# Mutating a nanobody against a DUF4148 domain-containing protein

Target, a DUF4148 domain-containing protein from Burkholderiales: MGVGVAHAQGVATPGVDQRQINQERRIEQGVASGQLTPREAARMQRQQNRVAAAEADAKADGRVTATERARLHAMQDRNSRRIHRQKHDRQRVR

Starting nanobody, numbered sequentially along the chain: QVQLVESGGGLAQAGGSLRLSCAASGRTSRIGTMAWFRQPPGKEREFVAAGDWNKGKTYYADSVKGRFTISRDNAKNTVYLQMNSLKPEDTAVYYCAAKYVYPSTRPEVYAYWGQGTQVTVSS

Here is the predicted structure of the unmutated complex.
């Protein structure tokens, strides 16, 4: 895999790191506002922890490839949608 | 608003003990996590311990596990850090922090902070 994209392969993942912080803040705000219960927030935090574990695994090889970065961001996208959905569904109580 | 005030810092000898306190006041009823961080000289703030008061579970950094104990007095809205078997590398400014939800080792997600209390451990 010697294509030019693969050569942008440092071990730092600053975008993933910032997204983790942002999503933890969104979970925190959801509890503060009453949109999430503590139990719902705990489930979402466990999904955040799975991203952190996957990030650590990717870094264990001494580099993080473009494919691994994309996978981490895809996991974060799913978690972001989950957070949004849970906060939105509570607001739709009939 | 939540206000946090630390106390109990000071000078200790290696092998000694100190007990830090953090008194919380204001709108504390929704606070679900209180934590201790520390900033050693010339280093970044690092996680020490946290209590998840909704689940009654505690968490520790590996460097302090077995030596430090976090606990709470609900009647006084106070959290404690009992520090035993102190080492010179425990020297730092210790900060109390609070957030609404699940504990984190990331200081950036804590909403409320105390002013810090100096702990100095001499060899």
């Amino acid at each position: 895999m010697g294509v030019g994209v693969a050569h942008a392969q440092g071990v730092a993942t600053p975008g993933v790191d910032q997204r983790q912080i942002n999503q933890e803040r969104r979970i925190e705000q959801g509890v503060a506002s009453g949109q999430l219960t503590p139990r719902e927030a705990a489930r979402m935090q466990r999904q955040q922890n799975r991203v952190a574990a996957a990030e650590a695994d990717a870094k264990a090889d001494g580099r993080v490839t473009a494919t691994e970065r994309a996978r981490l961001h895809a996991m974060q996208d799913r978690n972001s949608r989950r957070i949004h959905r849970q906060k939105h569904d509570r607001q739709r109580v009939r | 608003q939540v206000q946090l005030v630390e106390s109990g810092g000071g000078l200790a000898q290696a092998g000694g003990s100190l007990r830090l306190s953090c008194a919380a006041s204001g709108r504390t009823s929704r606070i679900g996590t209180m934590a201790w961080f520390r900033q050693p000289p010339g280093k970044e703030r690092e996680f020490v311990a946290a209590g998840d008061w909704n689940k009654g579970k505690t968490y520790y950094a590996d460097s302090v596990k077995g030596r430090f104990t976090i606990s709470r007095d609900n009647a006084k809205n106070t959290v404690y850090l009992q520090m035993n078997s102190l080492k010179p590398e425990d020297t730092a400014v210790y900060y109390c922090a609070a957030k609404y939800v699940y504990p984190s080792t990331r200081p950036e997600v804590y909403a409320y902070w105390g002013q810090g209390t100096q702990v100095t451990v001499s060899s």

All structures and binding effects here are computational predictions, and none comes from an experiment.

Design 1. Mutating Tyr100 to His and Ala111 to Arg, both in the nanobody's CDR3, greatly improves predicted binding. The starting nanobody has no reliable docked position, whereas this one settles against a target helix. His100 makes a backbone hydrogen bond with the target's Glu28 and rests against Glu28, Val31 and Ala32, while Arg111 lies along the target's Gln29 and Ala32. A compact ring and a long, flexible side chain may suit this surface, though their contributions cannot be separated here. This design becomes the template, the best so far and the basis for further mutations.

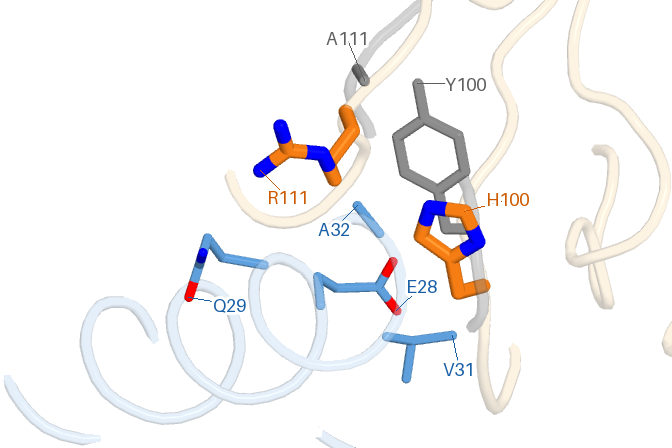
Tyr100 to His and Ala111 to Arg beside target Glu28, Gln29, Val31 and Ala32, with old side chains gray, new ones orange and target residues blue. Here and below, any dashes link polar atoms that lie close in one sampled model; some don't hold up in repeat predictions, and the text doesn't count them.

Design 2. With His100 to Asn, predicted binding is sharply reduced. The model no longer places the nanobody with confidence. Asparagine retains some of histidine's hydrogen-bonding ability but lacks its ring, which suggests that covering the target's Glu28, Val31 and Ala32 takes more than a polar group. His100 stays.

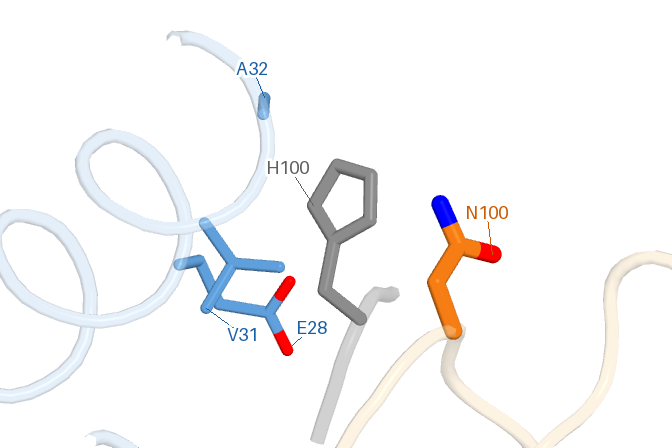
His100 to Asn, with target Glu28, Val31 and Ala32.

Design 3. Glu108 to Asp, in CDR3, comes out far behind in the prediction. In the template, Glu108 leans on the target's Ile21 and makes a backbone hydrogen bond with its Arg25; with aspartate, no dependable binding mode emerges. The charge is the same but the side chain is one carbon shorter, so reach probably matters. Glu108 is kept.

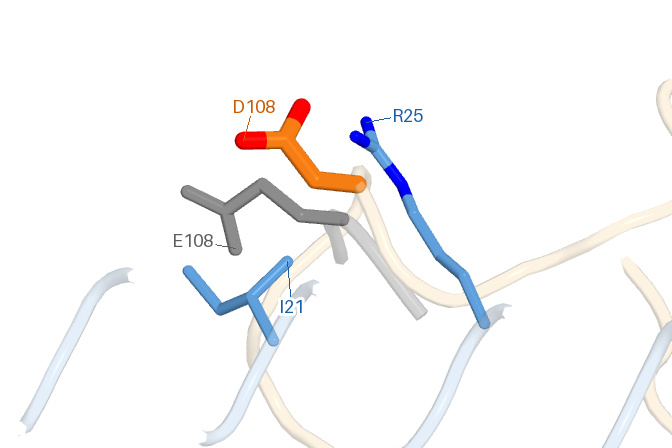
Glu108 to Asp, with target Ile21 and Arg25.

Design 4. Combining Arg30 to Thr in CDR1 with Val109 to Ala in CDR3 greatly reduces predicted binding. The template's Arg30 touches the target's Val31 and hydrogen-bonds to its backbone, and Val109 sits against the target's Ile21 and Glu24. Both replacements are smaller, and the docking becomes uncertain. Lost reach or lost hydrophobic surface could be responsible, and neither mutation is kept.

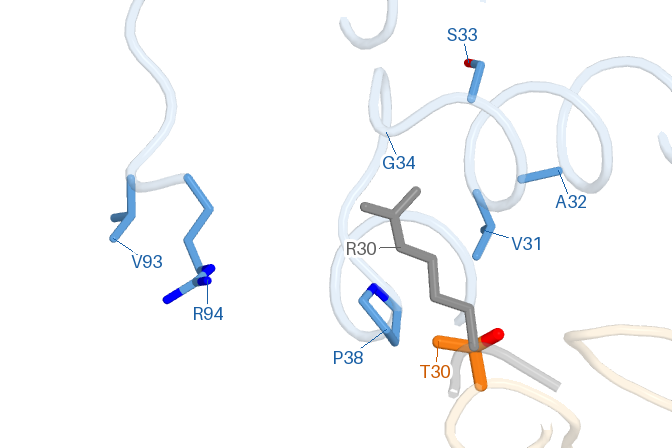
Arg30 to Thr, with target residues including Val31, Ala32, Ser33 and Gly34.

Design 5. Tyr102 to Glu, in CDR3, improves predicted binding. The tyrosine lay against the target's Ala42, Gln45 and Arg46, with a hydrogen bond to Arg46. Glutamate keeps only the Gln45 contact and adds a hydrogen bond to the target's Asn49, while the neighboring Val101 loses touch with the target's Ala41. A flexible hydrogen-bond acceptor may suit these amide side chains better than a bulky ring, even though it covers less of the target. Glu102 joins the template.

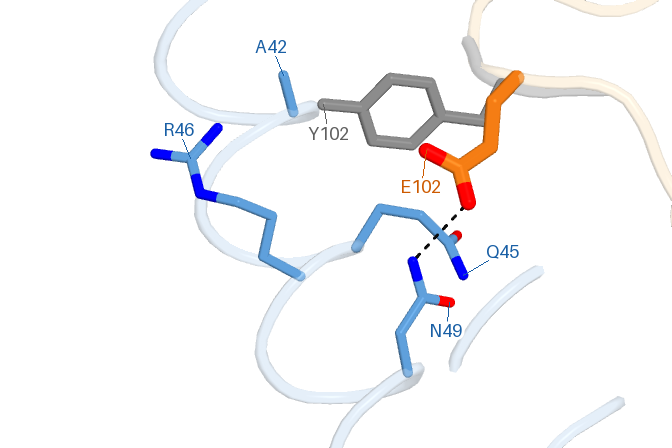
Tyr102 to Glu, with target Ala42, Gln45, Arg46 and Asn49.

Design 6. Val101 to Leu and Glu102 to Arg together come out behind in the prediction. Leu101 retains valine's backbone hydrogen bond with the target's Glu28 and its contact with Gln45, and also packs against Ile27, Glu28 and Ala41. Arg102 still meets the target's Gln45 and Asn49 and adds a salt bridge to Glu24. The interface looks richer, so the contacts do not explain the decline. The template stands.

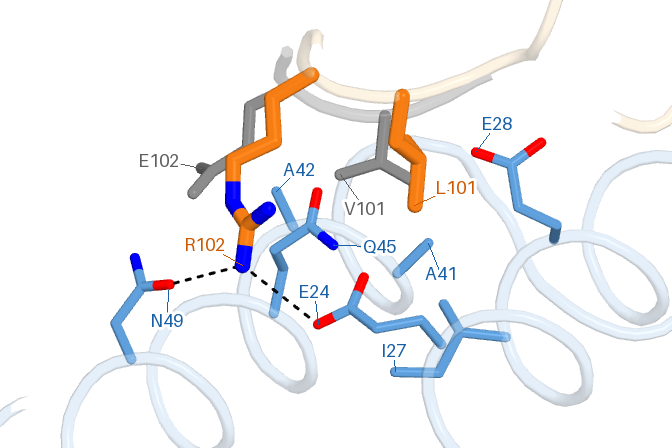
Val101 to Leu and Glu102 to Arg, with target Glu24, Ile27, Glu28, Ala41, Gln45 and Asn49.

Design 7. Lys99 to Arg, in CDR3, paired with His100 to Val leaves predicted binding much reduced. In the template, Lys99 lies against the target's Glu28 and forms a salt bridge with it, right beside His100. The mutant cannot be docked reliably. Arginine preserves the charge in a broader group and valine removes the ring, so either could disturb the fit around that glutamate. Both are discarded.

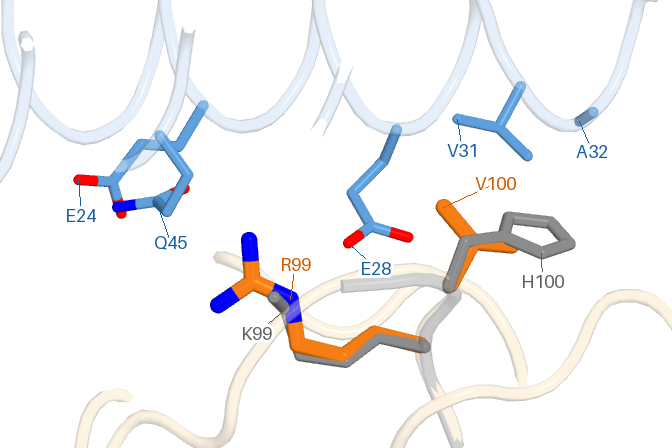
Lys99 to Arg and His100 to Val overlaid on the template's pose, with target Glu24, Glu28, Val31, Ala32 and Gln45.

Design 8. Changing Glu102 to Leu and Arg111 to Lys puts the design far behind in the prediction. Leu102 still touches the target's Gln45, but its side chain cannot hydrogen-bond to Asn49. Lys111 makes no lasting contact where arginine lay along the target's Gln29 and Ala32. Elsewhere, Val101 gains packing against the target's Glu28, and Arg30 loses its packing against Val31. Either mutation could account for the drop, and the template retains Glu102 and Arg111.

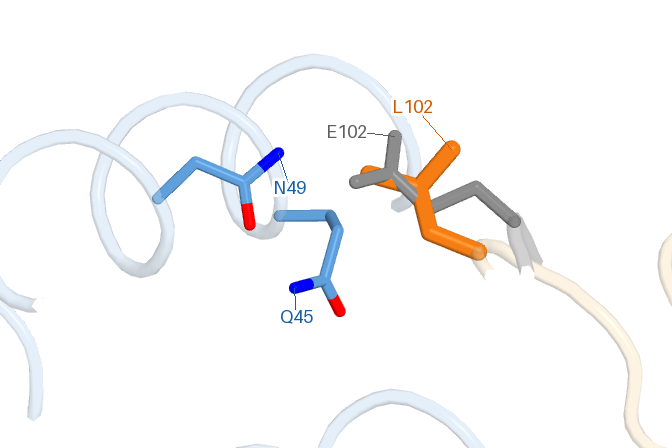
Glu102 to Leu, with target Gln45 and Asn49.

Design 9. Arg111 to Gly causes a large reduction in predicted binding. Glycine has no side chain to lay against the target's Gln29 and Ala32, it may loosen the loop, and the model finds no convincing complex. This single mutation shows that the template depends on Arg111, which stays. The lysine in design 8 hints that positive charge alone may not replace it.

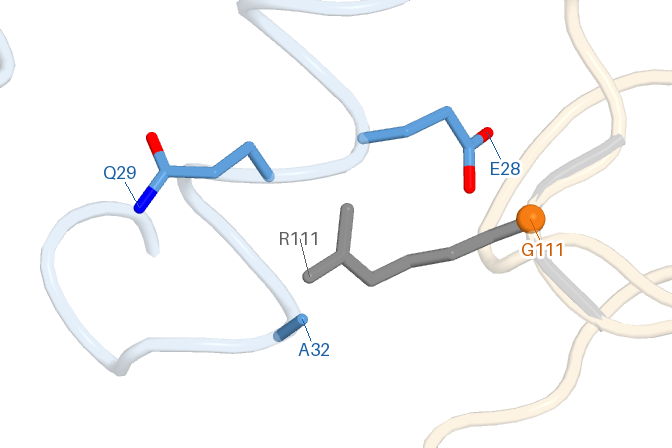
Arg111 to Gly overlaid on the template's pose, with target Glu28, Gln29 and Ala32.

Design 10. Predicted binding is greatly reduced by Glu108 to Leu. Leucine might seem a natural partner for the target's Ile21, but the nanobody loses its well-defined placement. Taken with the aspartate of design 3, this suggests that the position needs both glutamate's length and its acidic tip, which could complement the target's nearby Arg25. Glu108 remains.

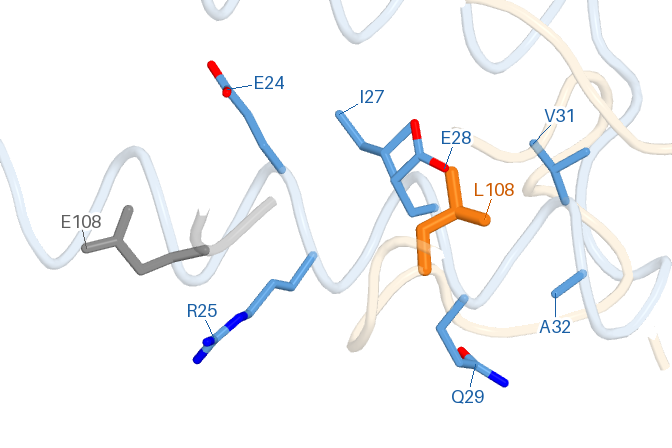
Glu108 to Leu overlaid on the template's pose, with target residues including Glu24, Arg25 and Glu28.

Design 11. Val101 to Thr falls far behind in the prediction. Valine makes a backbone hydrogen bond with the target's Glu28 and packs against Gln45, whereas the threonine mutant has no trustworthy docked structure. The two side chains are nearly the same shape, with a hydroxyl replacing a methyl group, so added polarity is probably unwelcome here. Val101 is retained.

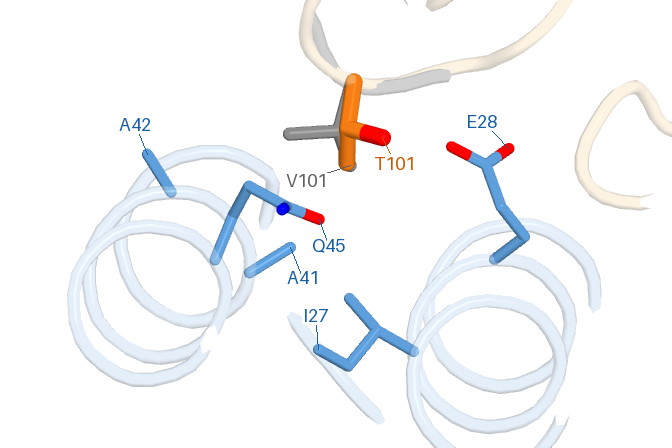
Val101 to Thr overlaid on the template's pose, with target Ile27, Glu28, Ala41, Ala42 and Gln45.

Design 12. With Ser104 to Lys, in CDR3, the design comes out ahead in the prediction. Serine made no persistent contact, while lysine reaches the target's Asn49 and hydrogen-bonds to it. The gain plausibly comes from that extra length and the amino group, which donates to an amide that the nanobody's Glu102 also engages. Lys104 is carried into the template.

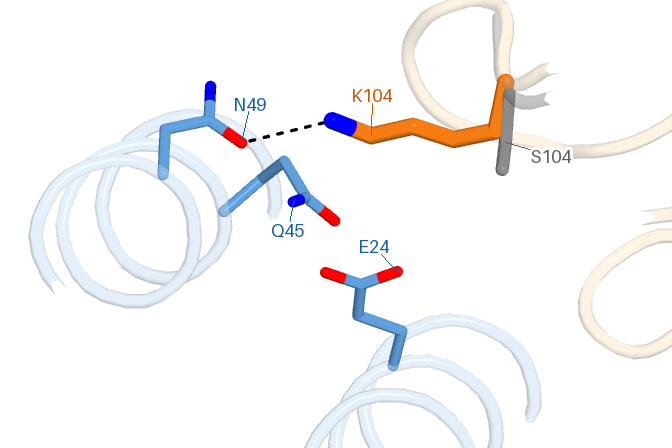
Ser104 to Lys, with target Glu24, Gln45 and Asn49.

Design 13. Val109 to Tyr strongly reduces predicted binding. Tyrosine keeps valine's contact with the target's Ile21 and extends to Glu24, and Lys104 gains a salt bridge to that same glutamate. However, the nanobody's Arg106 loses both its salt bridge to the target's Asp17 and its packing against Ile21. The large ring may displace this part of CDR3, costing more than the new contacts return. Val109 stays.

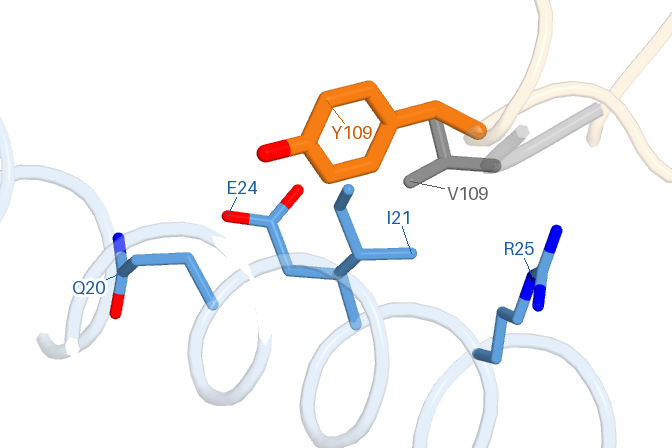
Val109 to Tyr, with target Gln20, Ile21, Glu24 and Arg25.

Design 14. When His100 to Tyr is combined with Arg106 to Gln, predicted binding is heavily reduced. The docking is again uncertain. Tyrosine restores the starting residue, placing a larger ring at the target's Glu28, Val31 and Ala32. Glutamine is neutral and cannot reproduce the salt bridge from Arg106 to the target's Asp17. Both are plausible causes, and neither mutation is adopted.

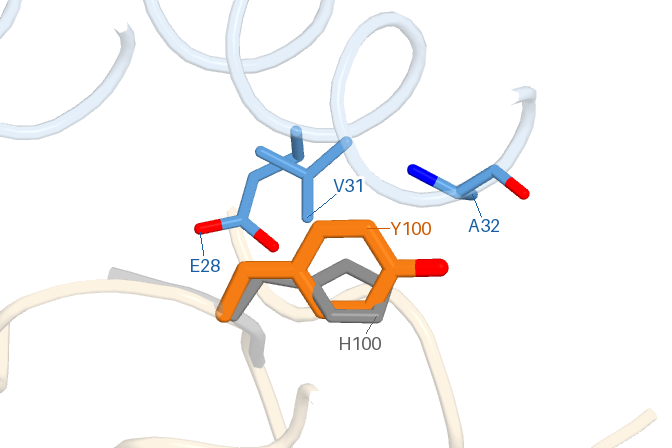
His100 to Tyr overlaid on the template's pose, with target Glu28, Val31 and Ala32.

Design 15. His100 to Val with Val101 to Thr ends up far behind in the prediction. Both positions keep their backbone hydrogen bonds with the target's Glu28, but Val100 covers only Glu28 and Val31, missing Ala32. Thr101 adds hydrogen bonds to the target's Glu28 and Gln45, and its packing moves from Gln45 to Val31. Lys104 also gains a hydrogen bond to Gln45, Arg111 shifts from the target's Gln29 to Glu28, and Arg30 stops packing against Val31. The new polar contacts apparently do not make up for the altered packing, so the template is left as it is.

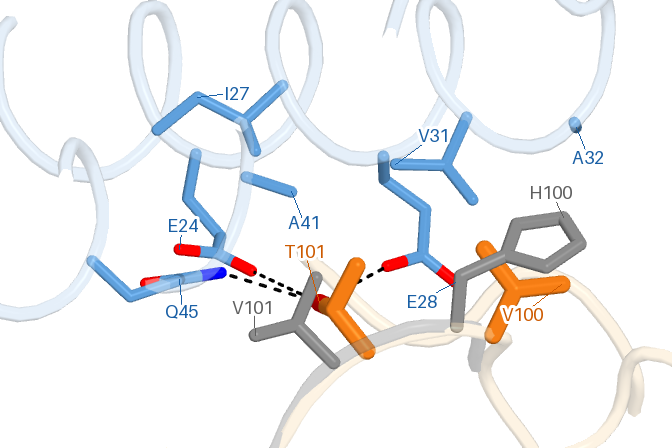
His100 to Val and Val101 to Thr, with target residues including Glu28, Val31, Ala32 and Gln45.

Design 16. Mutating His100 to Met and Glu102 to Asp greatly reduces predicted binding. Methionine reproduces histidine's contacts with the target's Glu28, Val31 and Ala32, but the shorter Asp102 only grazes Gln45 and loses the hydrogen bond to Asn49. Farther along the loop, Arg106 loses its salt bridge to the target's Asp17, and Arg111 comes away from Gln29. Insufficient reach at position 102 is a reasonable suspect, although methionine may also shift the loop. Neither is kept.

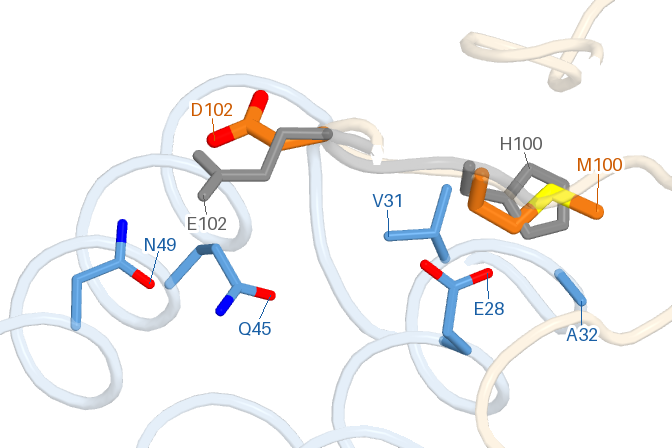
His100 to Met and Glu102 to Asp, with target Glu28, Val31, Ala32, Gln45 and Asn49.

Design 17. Tyr112 to Arg, at the end of CDR3, comes out behind in the prediction. Tyrosine only brushes the target's Ala32 and arginine finds no stable partner, while the adjacent Arg111 gains contact with the target's Glu28. These small changes do not readily explain the result; the aromatic ring may help support the loop. Tyr112 stays.

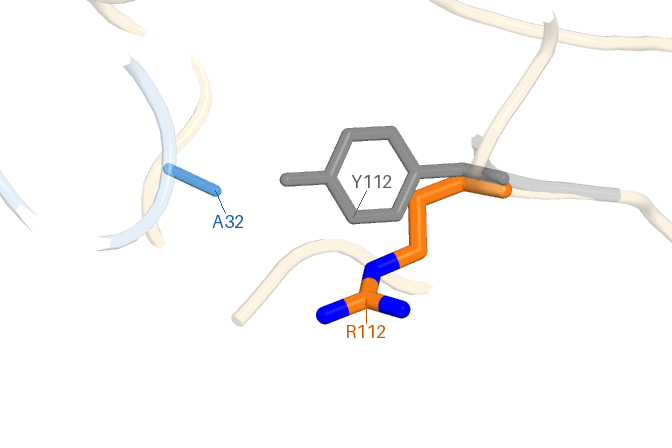
Tyr112 to Arg, with target Ala32.

Design 12 is the best overall, carrying Tyr100 to His, Tyr102 to Glu, Ser104 to Lys and Ala111 to Arg. Its predicted binding is greatly improved over the start, and its interface is modelled with confidence.

Final nanobody: QVQLVESGGGLAQAGGSLRLSCAASGRTSRIGTMAWFRQPPGKEREFVAAGDWNKGKTYYADSVKGRFTISRDNAKNTVYLQMNSLKPEDTAVYYCAAKHVEPKTRPEVYRYWGQGTQVTVSS

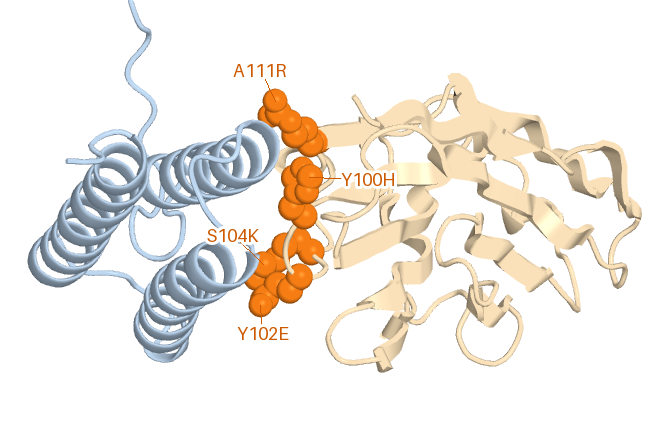
The final complex, with the target pale blue, the nanobody pale orange and the side chains that differ from the start as orange spheres.

The predictions favor a binder whose CDR3 follows the target's helical surface from Asp17 to Ala32 and reaches across to Gln45 and Asn49. Around the target's Glu28, they favor Lys99 for a salt bridge, the compact ring of His100 and a small, nonpolar Val101, with the latter two making backbone hydrogen bonds. Long arginines at binder positions 30 and 111 cover the target's Val31 and its Gln29 and Ala32, respectively. Near the target's Asp17, Ile21 and Arg25, the preferred set is a positive Arg106, a full-length acidic Glu108 and a modestly sized hydrophobic Val109. The target's Asn49 is best served by long polar side chains, Glu102 and Lys104. Support for Arg30, Lys99 and Arg106 is less direct, since none was mutated alone.

The predictions argue against Asn at binder position 100, Thr at 101, Asp or Leu at 108, a bulky ring at 109, Gly at 111 and Arg at 112. They also give little reason to chase extra contacts, because every design that gained a salt bridge to the target's Glu24 came out behind in predicted binding.